User: The target is ribosomal-processing cysteine protease Prp, from Saccharibacillus.

Target sequence: MNSWDEDNPNPFVIRFYYNRKMTLCGFIAQGIIHSAPYGQDIVAAGVSTLVINTVHSLQELTKDKAEAAMTQNYTRCLLLDLQQRNRGSREAAVLLQSFEMGIYSIRNSYGEEHITIEQIQR

Starting minibinder: SKVRILSLFIRLDENNKPKKVVLIVKVDGEYYVIVHDFEKGKIEIIPAKSLEEATEIYFKLIQ

Backbone model:
Amino acid sequence: MNSWDEDNPNPFVIRFYYNRKMTLCGFIAQGIIHSAPYGQDIVAAGVSTLVINTVHSLQELTKDKAEAAMTQNYTRCLLLDLQQRNRGSREAAVLLQSFEMGIYSIRNSYGEEHITIEQIQR
Amino acid sequence: SKVRILSLFIRLDENNKPKKVVLIVKVDGEYYVIVHDFEKGKIEIIPAKSLEEATEIYFKLIQ
């Protein structure tokens, strides 16, 4: 049986969370990107860099408290005060918007076959 | 036919039930934006010439 799900059994999905005011509050990134052989996968490298940089920038450059978890195939970063009360710094808002912009840019330019983007407003 | 979901937007109501869903899908190399208004029970399918155009339509619809 040829199963292309064996080629990538854990496809990459990034999910953005918006609050009732349609303010971006954070994200969950999950799964694996395989767009080229290891060491040549610029889609995976670009996404990984954006994820890591965004989480670290929120922690180092803003006063916002981010609920963050980061493992090899899973990243969660949520600003709960922003999600629950629509209260957050301008710095955090800009960093999150920049991250979303970068993810769409990579997906639309190089990553269409490898990146699924979800957005949830609650 | 090969169908791929590229983007998915969901707006939830107070009970975590969908009010509106917007998708970007690719079907056999062609891009579509699908809008499902759960309150009206309506589905609209909007063809797009590229992923860039589909993304622009999508963002206008999710505001």

All structures and changes in binding here are predicted, not measured.

Binder loop residue D13 only grazes target R20. Is the D13Y variant worse at binding than the starting baseline?

Reply: Yes, it is predicted to be worse. Y13 gains a backbone hydrogen bond to R20, so the contacts don't explain the decline.

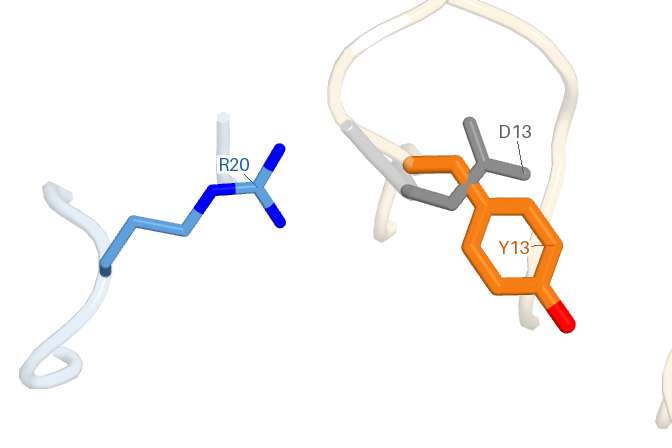
D13Y beside target R20, with the old side chain gray, the new one orange and target residues blue. Only one of the repeated predictions is pictured each time, with dashes for its possible hydrogen bonds; a bond that most other predictions lack is treated as absent in the text.

User: K26, on the binder's second strand, forms salt bridges with target E112 and E113. Any binding penalty from K26Y?

Reply: Yes, a predicted penalty. Y26 just brushes E112, and both salt bridges disappear. This acidic patch probably prefers a positive partner.

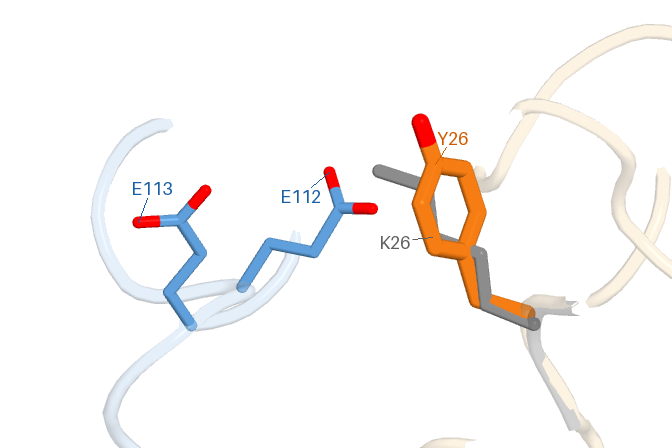
K26Y with target E112 and E113.

User: The binder's terminal Q63 lightly touches target M22. How does Q63W stack up against the baseline?

Reply: Roughly level in predicted binding, so it isn't kept. W63 rests against M22, but contact from a chain end may be too mobile to matter.

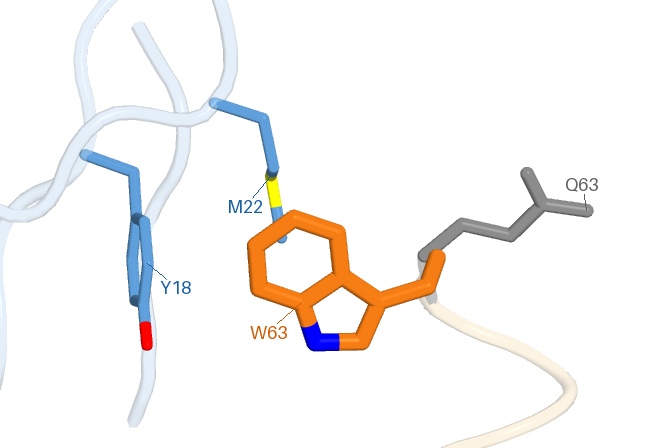
Q63W with target Y18 and M22.

User: I10, on the binder's first strand, makes backbone hydrogen bonds with target Q119 and Q121. Is I10E worse than the baseline?

Reply: Yes, predicted binding is far worse, with no reliable bound structure. Glutamate favors strands less than isoleucine does, which may undermine the backbone pairing.

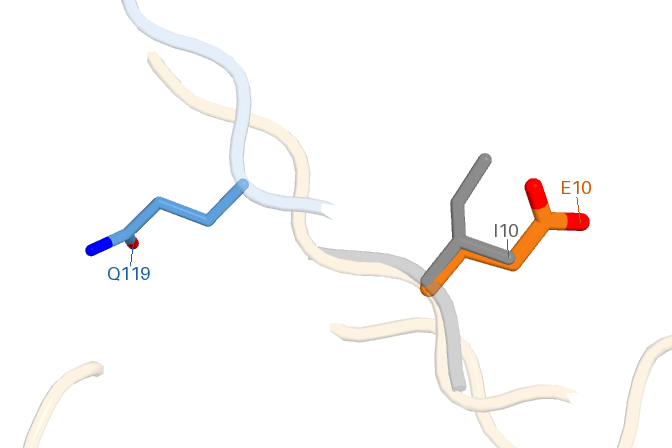
I10E laid onto the earlier design's pose, near target Q119.

User: Binder helix residue F59 packs against target Y104. Any penalty from F59V?

Reply: Yes, modelled binding weakens. V59 has no steady target contact, and binder I62 loses its packing with target M22. Valine is probably too short to replace the ring.

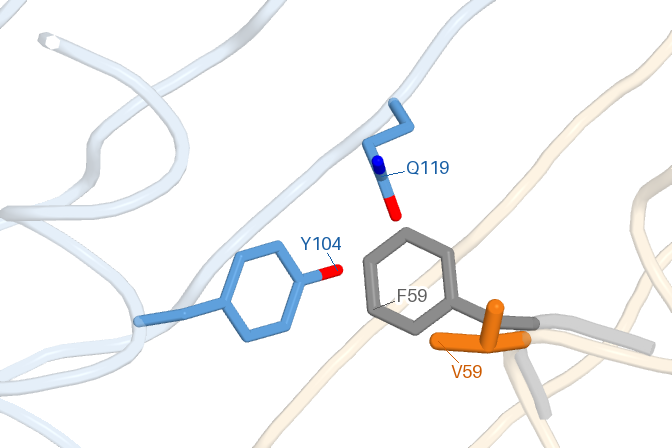
F59V with target Y104 and Q119.

User: L51, in the same helix, lies against target N108 and E112. How does L51D compare?

Reply: Far behind the baseline in predicted binding, and its placement is uncertain. Aspartate likely sacrifices hydrophobic packing while bringing a negative charge near E112.

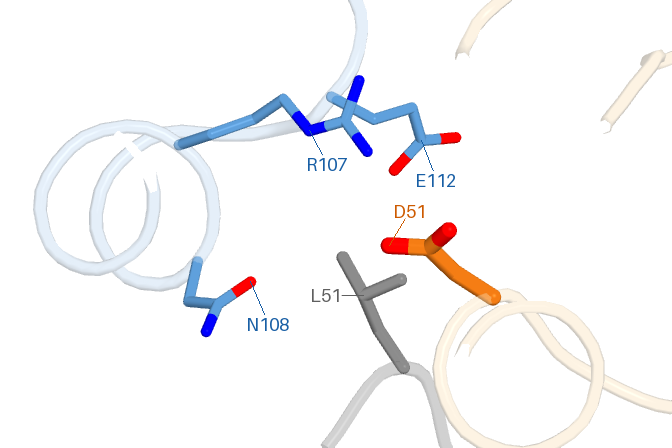
L51D with target R107, N108 and E112.

User: Binder strand residue R11 hydrogen-bonds to and packs against target Q121. Is R11E worse?

Reply: Yes, far worse by prediction, with no dependable pose. The shorter, oppositely charged side chain may be unable to reproduce arginine's fit against Q121.

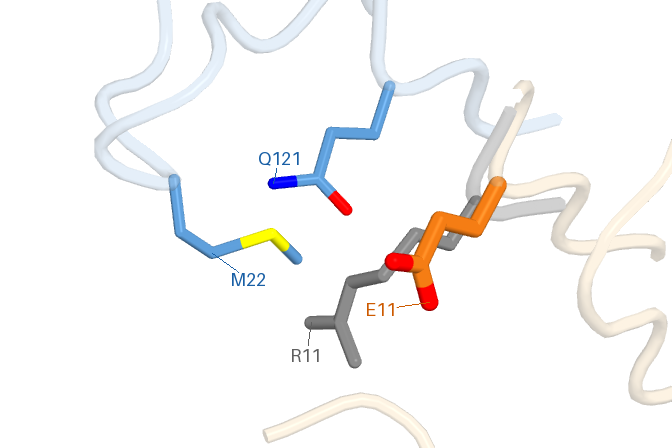
R11E with target M22 and Q121.

User: Binder L12 makes backbone hydrogen bonds with target R20 and Q121 and leans on R122. Any penalty from L12E?

Reply: None; it's a predicted bonus, and this variant becomes the baseline. E12 keeps those contacts and adds a salt bridge to R122. That charge pair likely outweighs the loss of binder R4's packing against target E113.

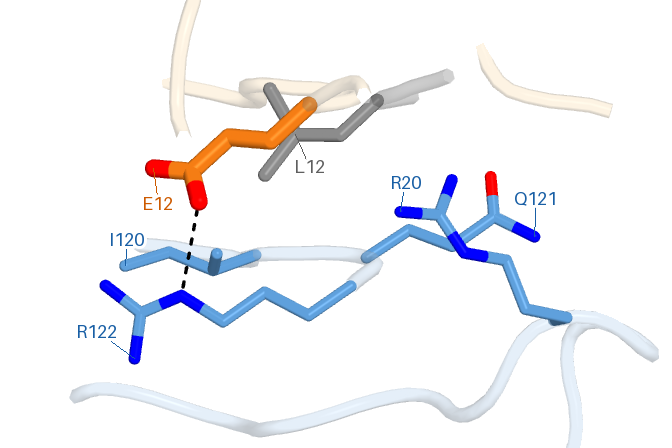
L12E with target R20, I120, Q121 and R122.

User: Binder I10 still pairs with the backbone of target Q119 and Q121. How does I10E stack up against this baseline?

Reply: Far behind in predicted binding, again without a trustworthy pose. The mutation at position 12 doesn't make glutamate tolerable here.

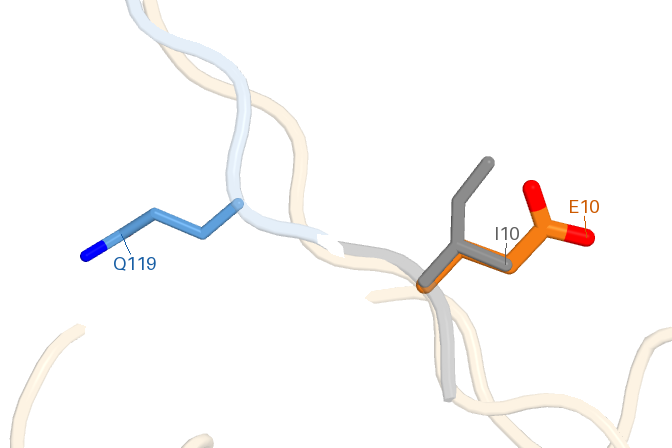
I10E overlaid on the earlier design's pose, beside target Q119.

User: Is R11D worse, given binder R11's hydrogen bond and packing with target Q121?

Reply: Yes, it is expected to bind far worse, and no clear pose emerges. As with glutamate, lost reach or reversed charge could be responsible.

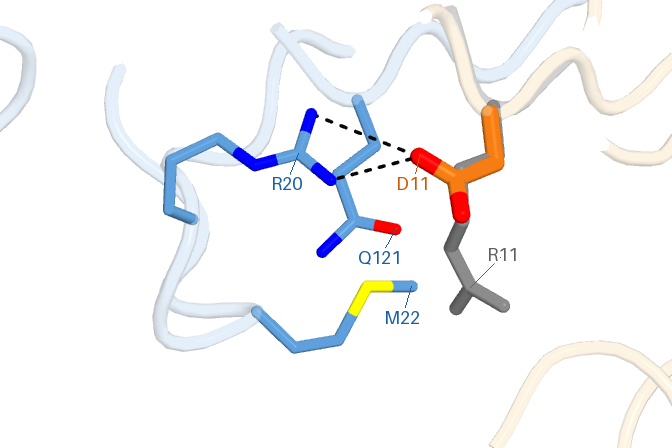
R11D with target R20, M22 and Q121.

User: Binder E12 has backbone bonds to target R20 and Q121, plus packing and a salt bridge with R122. Any penalty from E12D?

Reply: Yes, a large predicted penalty, and the bound arrangement is uncertain. Charge alone seems insufficient: aspartate is one carbon shorter than glutamate and suits strands less than either glutamate or leucine.

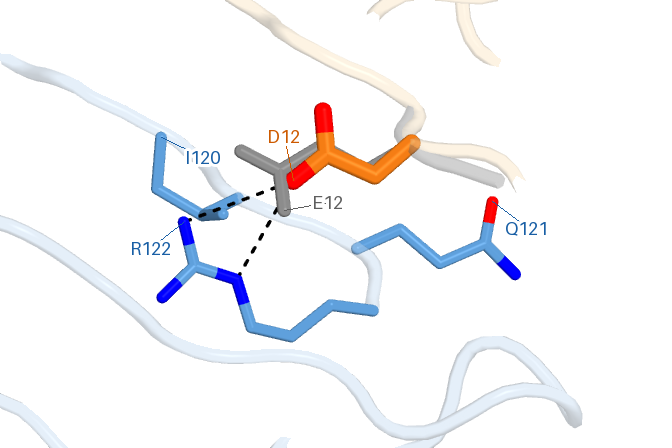
E12D with target I120, Q121 and R122.

User: Binder helix residue I62 packs against target M22. Where does I62M stand?

Reply: Ahead in predicted binding, so it joins L12E in the baseline. M62 touches target Y18 and Q119 as well as M22, and binder S7 gains a hydrogen bond to target Y104. The longer, flexible side chain probably fits this surface more fully.

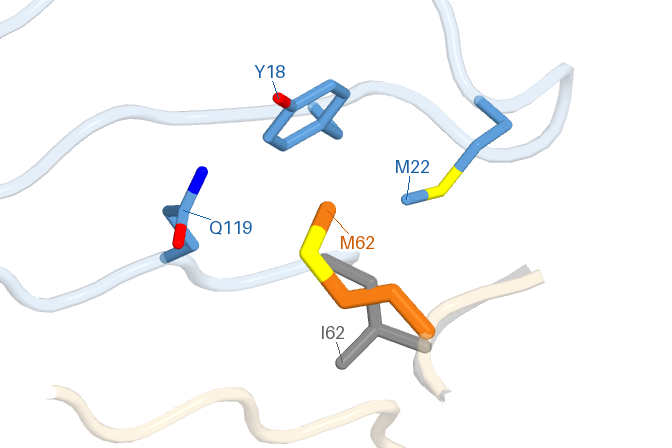
I62M with target Y18, M22 and Q119.

User: Is R11Y worse than this baseline, where binder R11 still bonds to and rests on target Q121?

Reply: Yes, computed binding is far worse. Y11 packs against target M22 and Q121, while binder F9 and E12 gain packing with target Y18 and I120, respectively. However, position 11's hydrogen bond is gone, as is the one from binder S7 to target Y104. The extra packing apparently cannot compensate.

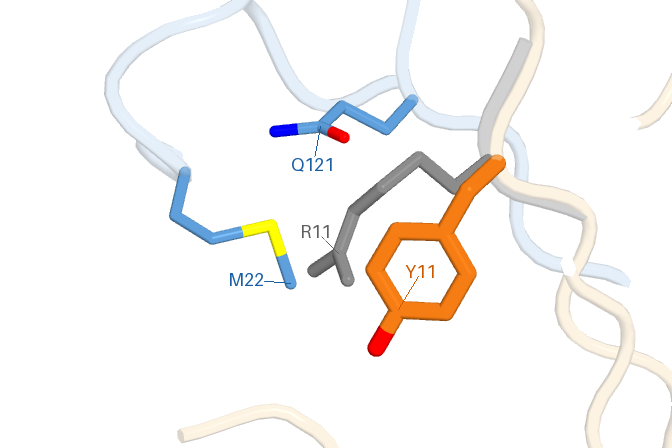
R11Y with target M22 and Q121.

User: Binder strand residue S7 hydrogen-bonds to target Y104 and R107. Any penalty from S7Y?

Reply: Yes, a large one is predicted, with no convincing pose. A bulky ring probably cannot fit where serine meets the target's helix.

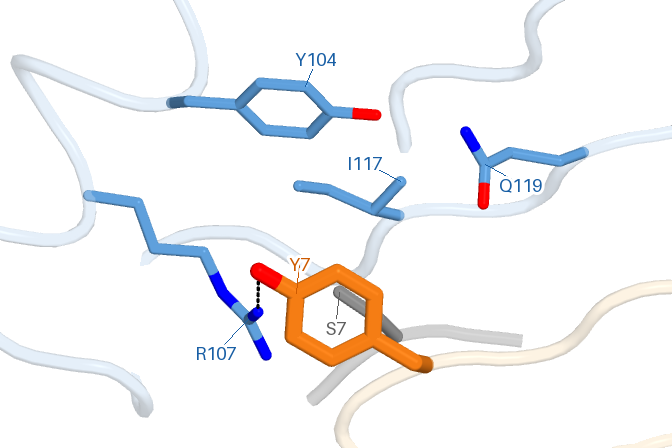
S7Y with target Y104, R107, I117 and Q119.

User: Neighboring binder residue L6 makes backbone hydrogen bonds with target R107 and I117 and packs against E112. How does L6W compare?

Reply: Far behind the baseline in modelled binding. W6 keeps those contacts and adds packing with target R107 and E113, and binder L51 also reaches R107. But binder Y31 loses its hydrogen bond and packing with target E112, and binder S7 its bond to target Y104. Tryptophan may crowd its neighbors out of place.

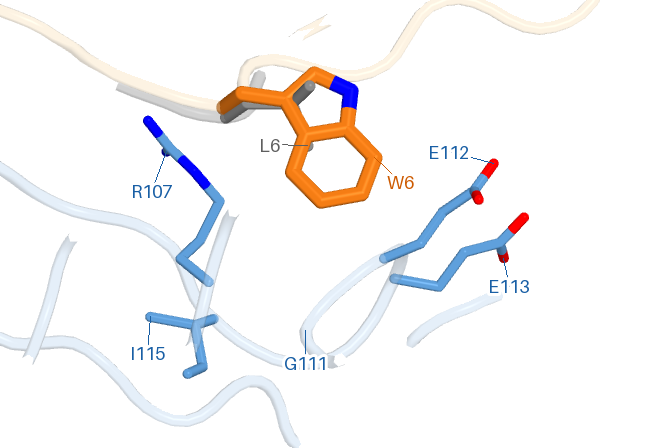
L6W with target R107, G111, E112, E113 and I115.

User: Binder loop residue E14 skims target R20. Is E14R worse?

Reply: No, it is predicted to be equivalent, and the baseline stays. R14 also hardly touches R20, though binder K26 gains packing with target E112. Position 14 seems too peripheral for its charge to matter.

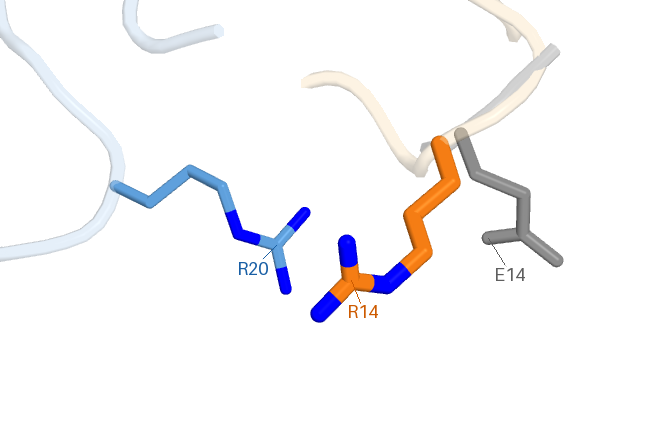
E14R with target R20.

User: Any penalty from R11T, which replaces the binder arginine that bonds to and packs against target Q121?

Reply: Yes, a predicted penalty. T11 keeps the packing but not the hydrogen bond, and binder F9 and E12 stop packing against target Q121 and R122, respectively. Threonine suits strands and is neither acidic nor bulky, which may be why it costs less than the other replacements.

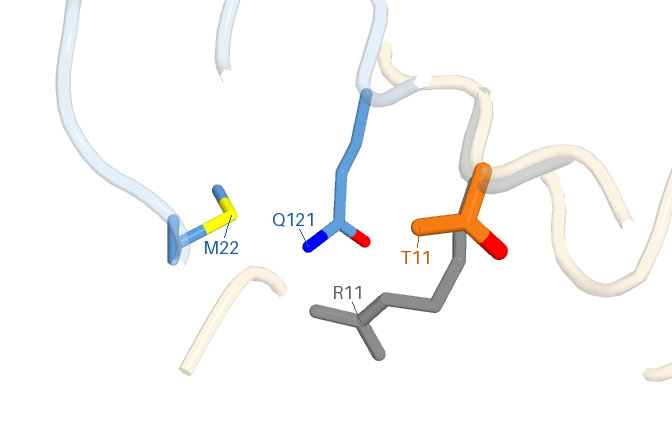
R11T with target M22 and Q121.

User: Binder strand residue L8 pairs with the backbone of target I117 and Q119 and lies against E118. How does L8K stack up?

Reply: Ahead in predicted binding, making it the baseline. K8 keeps the same contacts, while binder E12, K26 and F59 gain packing with target I120, E112 and E100, respectively. Lysine may complement E118's negative charge, although no salt bridge between them is modelled.

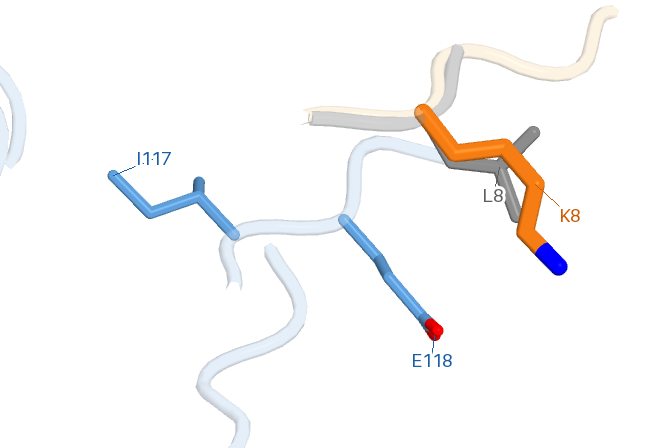
L8K with target I117 and E118.

User: Which design is best overall?

Reply: The one carrying L8K, L12E and I62M. It is predicted to bind far better than the start, with a confidently modelled interface.

Its sequence: SKVRILSKFIREDENNKPKKVVLIVKVDGEYYVIVHDFEKGKIEIIPAKSLEEATEIYFKLMQ

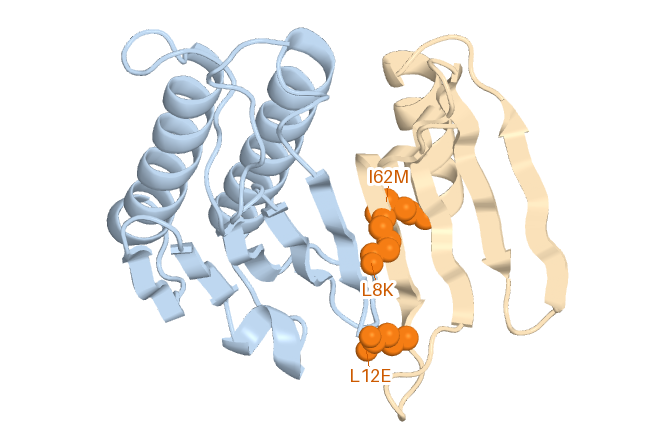
The final complex, with the target pale blue, the binder pale orange and the mutated side chains as orange spheres.

User: What does this target want from a binder?

Reply: The predictions favor a binder strand whose positions 6, 8, 10 and 12 pair with the backbone of target I117, Q119 and Q121. Along it, they favor lysine at 8 beside target E118, glutamate at 12 reaching target R122, a small serine at 7 bonding to target Y104 and R107, and arginine at 11 against target Q121.

Around that strand, they favor a positive side chain at binder position 26 facing target E112, which binder Y31 also hydrogen-bonds. The binder's helix does best with hydrophobic side chains of sufficient reach: L51 against target N108 and E112, aromatic F59 against target Y104, and flexible M62 across target Y18, M22 and Q119.

In the binder, the predictions argue against acidic residues at 10, 11 or 51, aspartate at 12, bulky rings at 6, 7 or 11, tyrosine at 13 or 26, and smaller side chains at 11 or 59.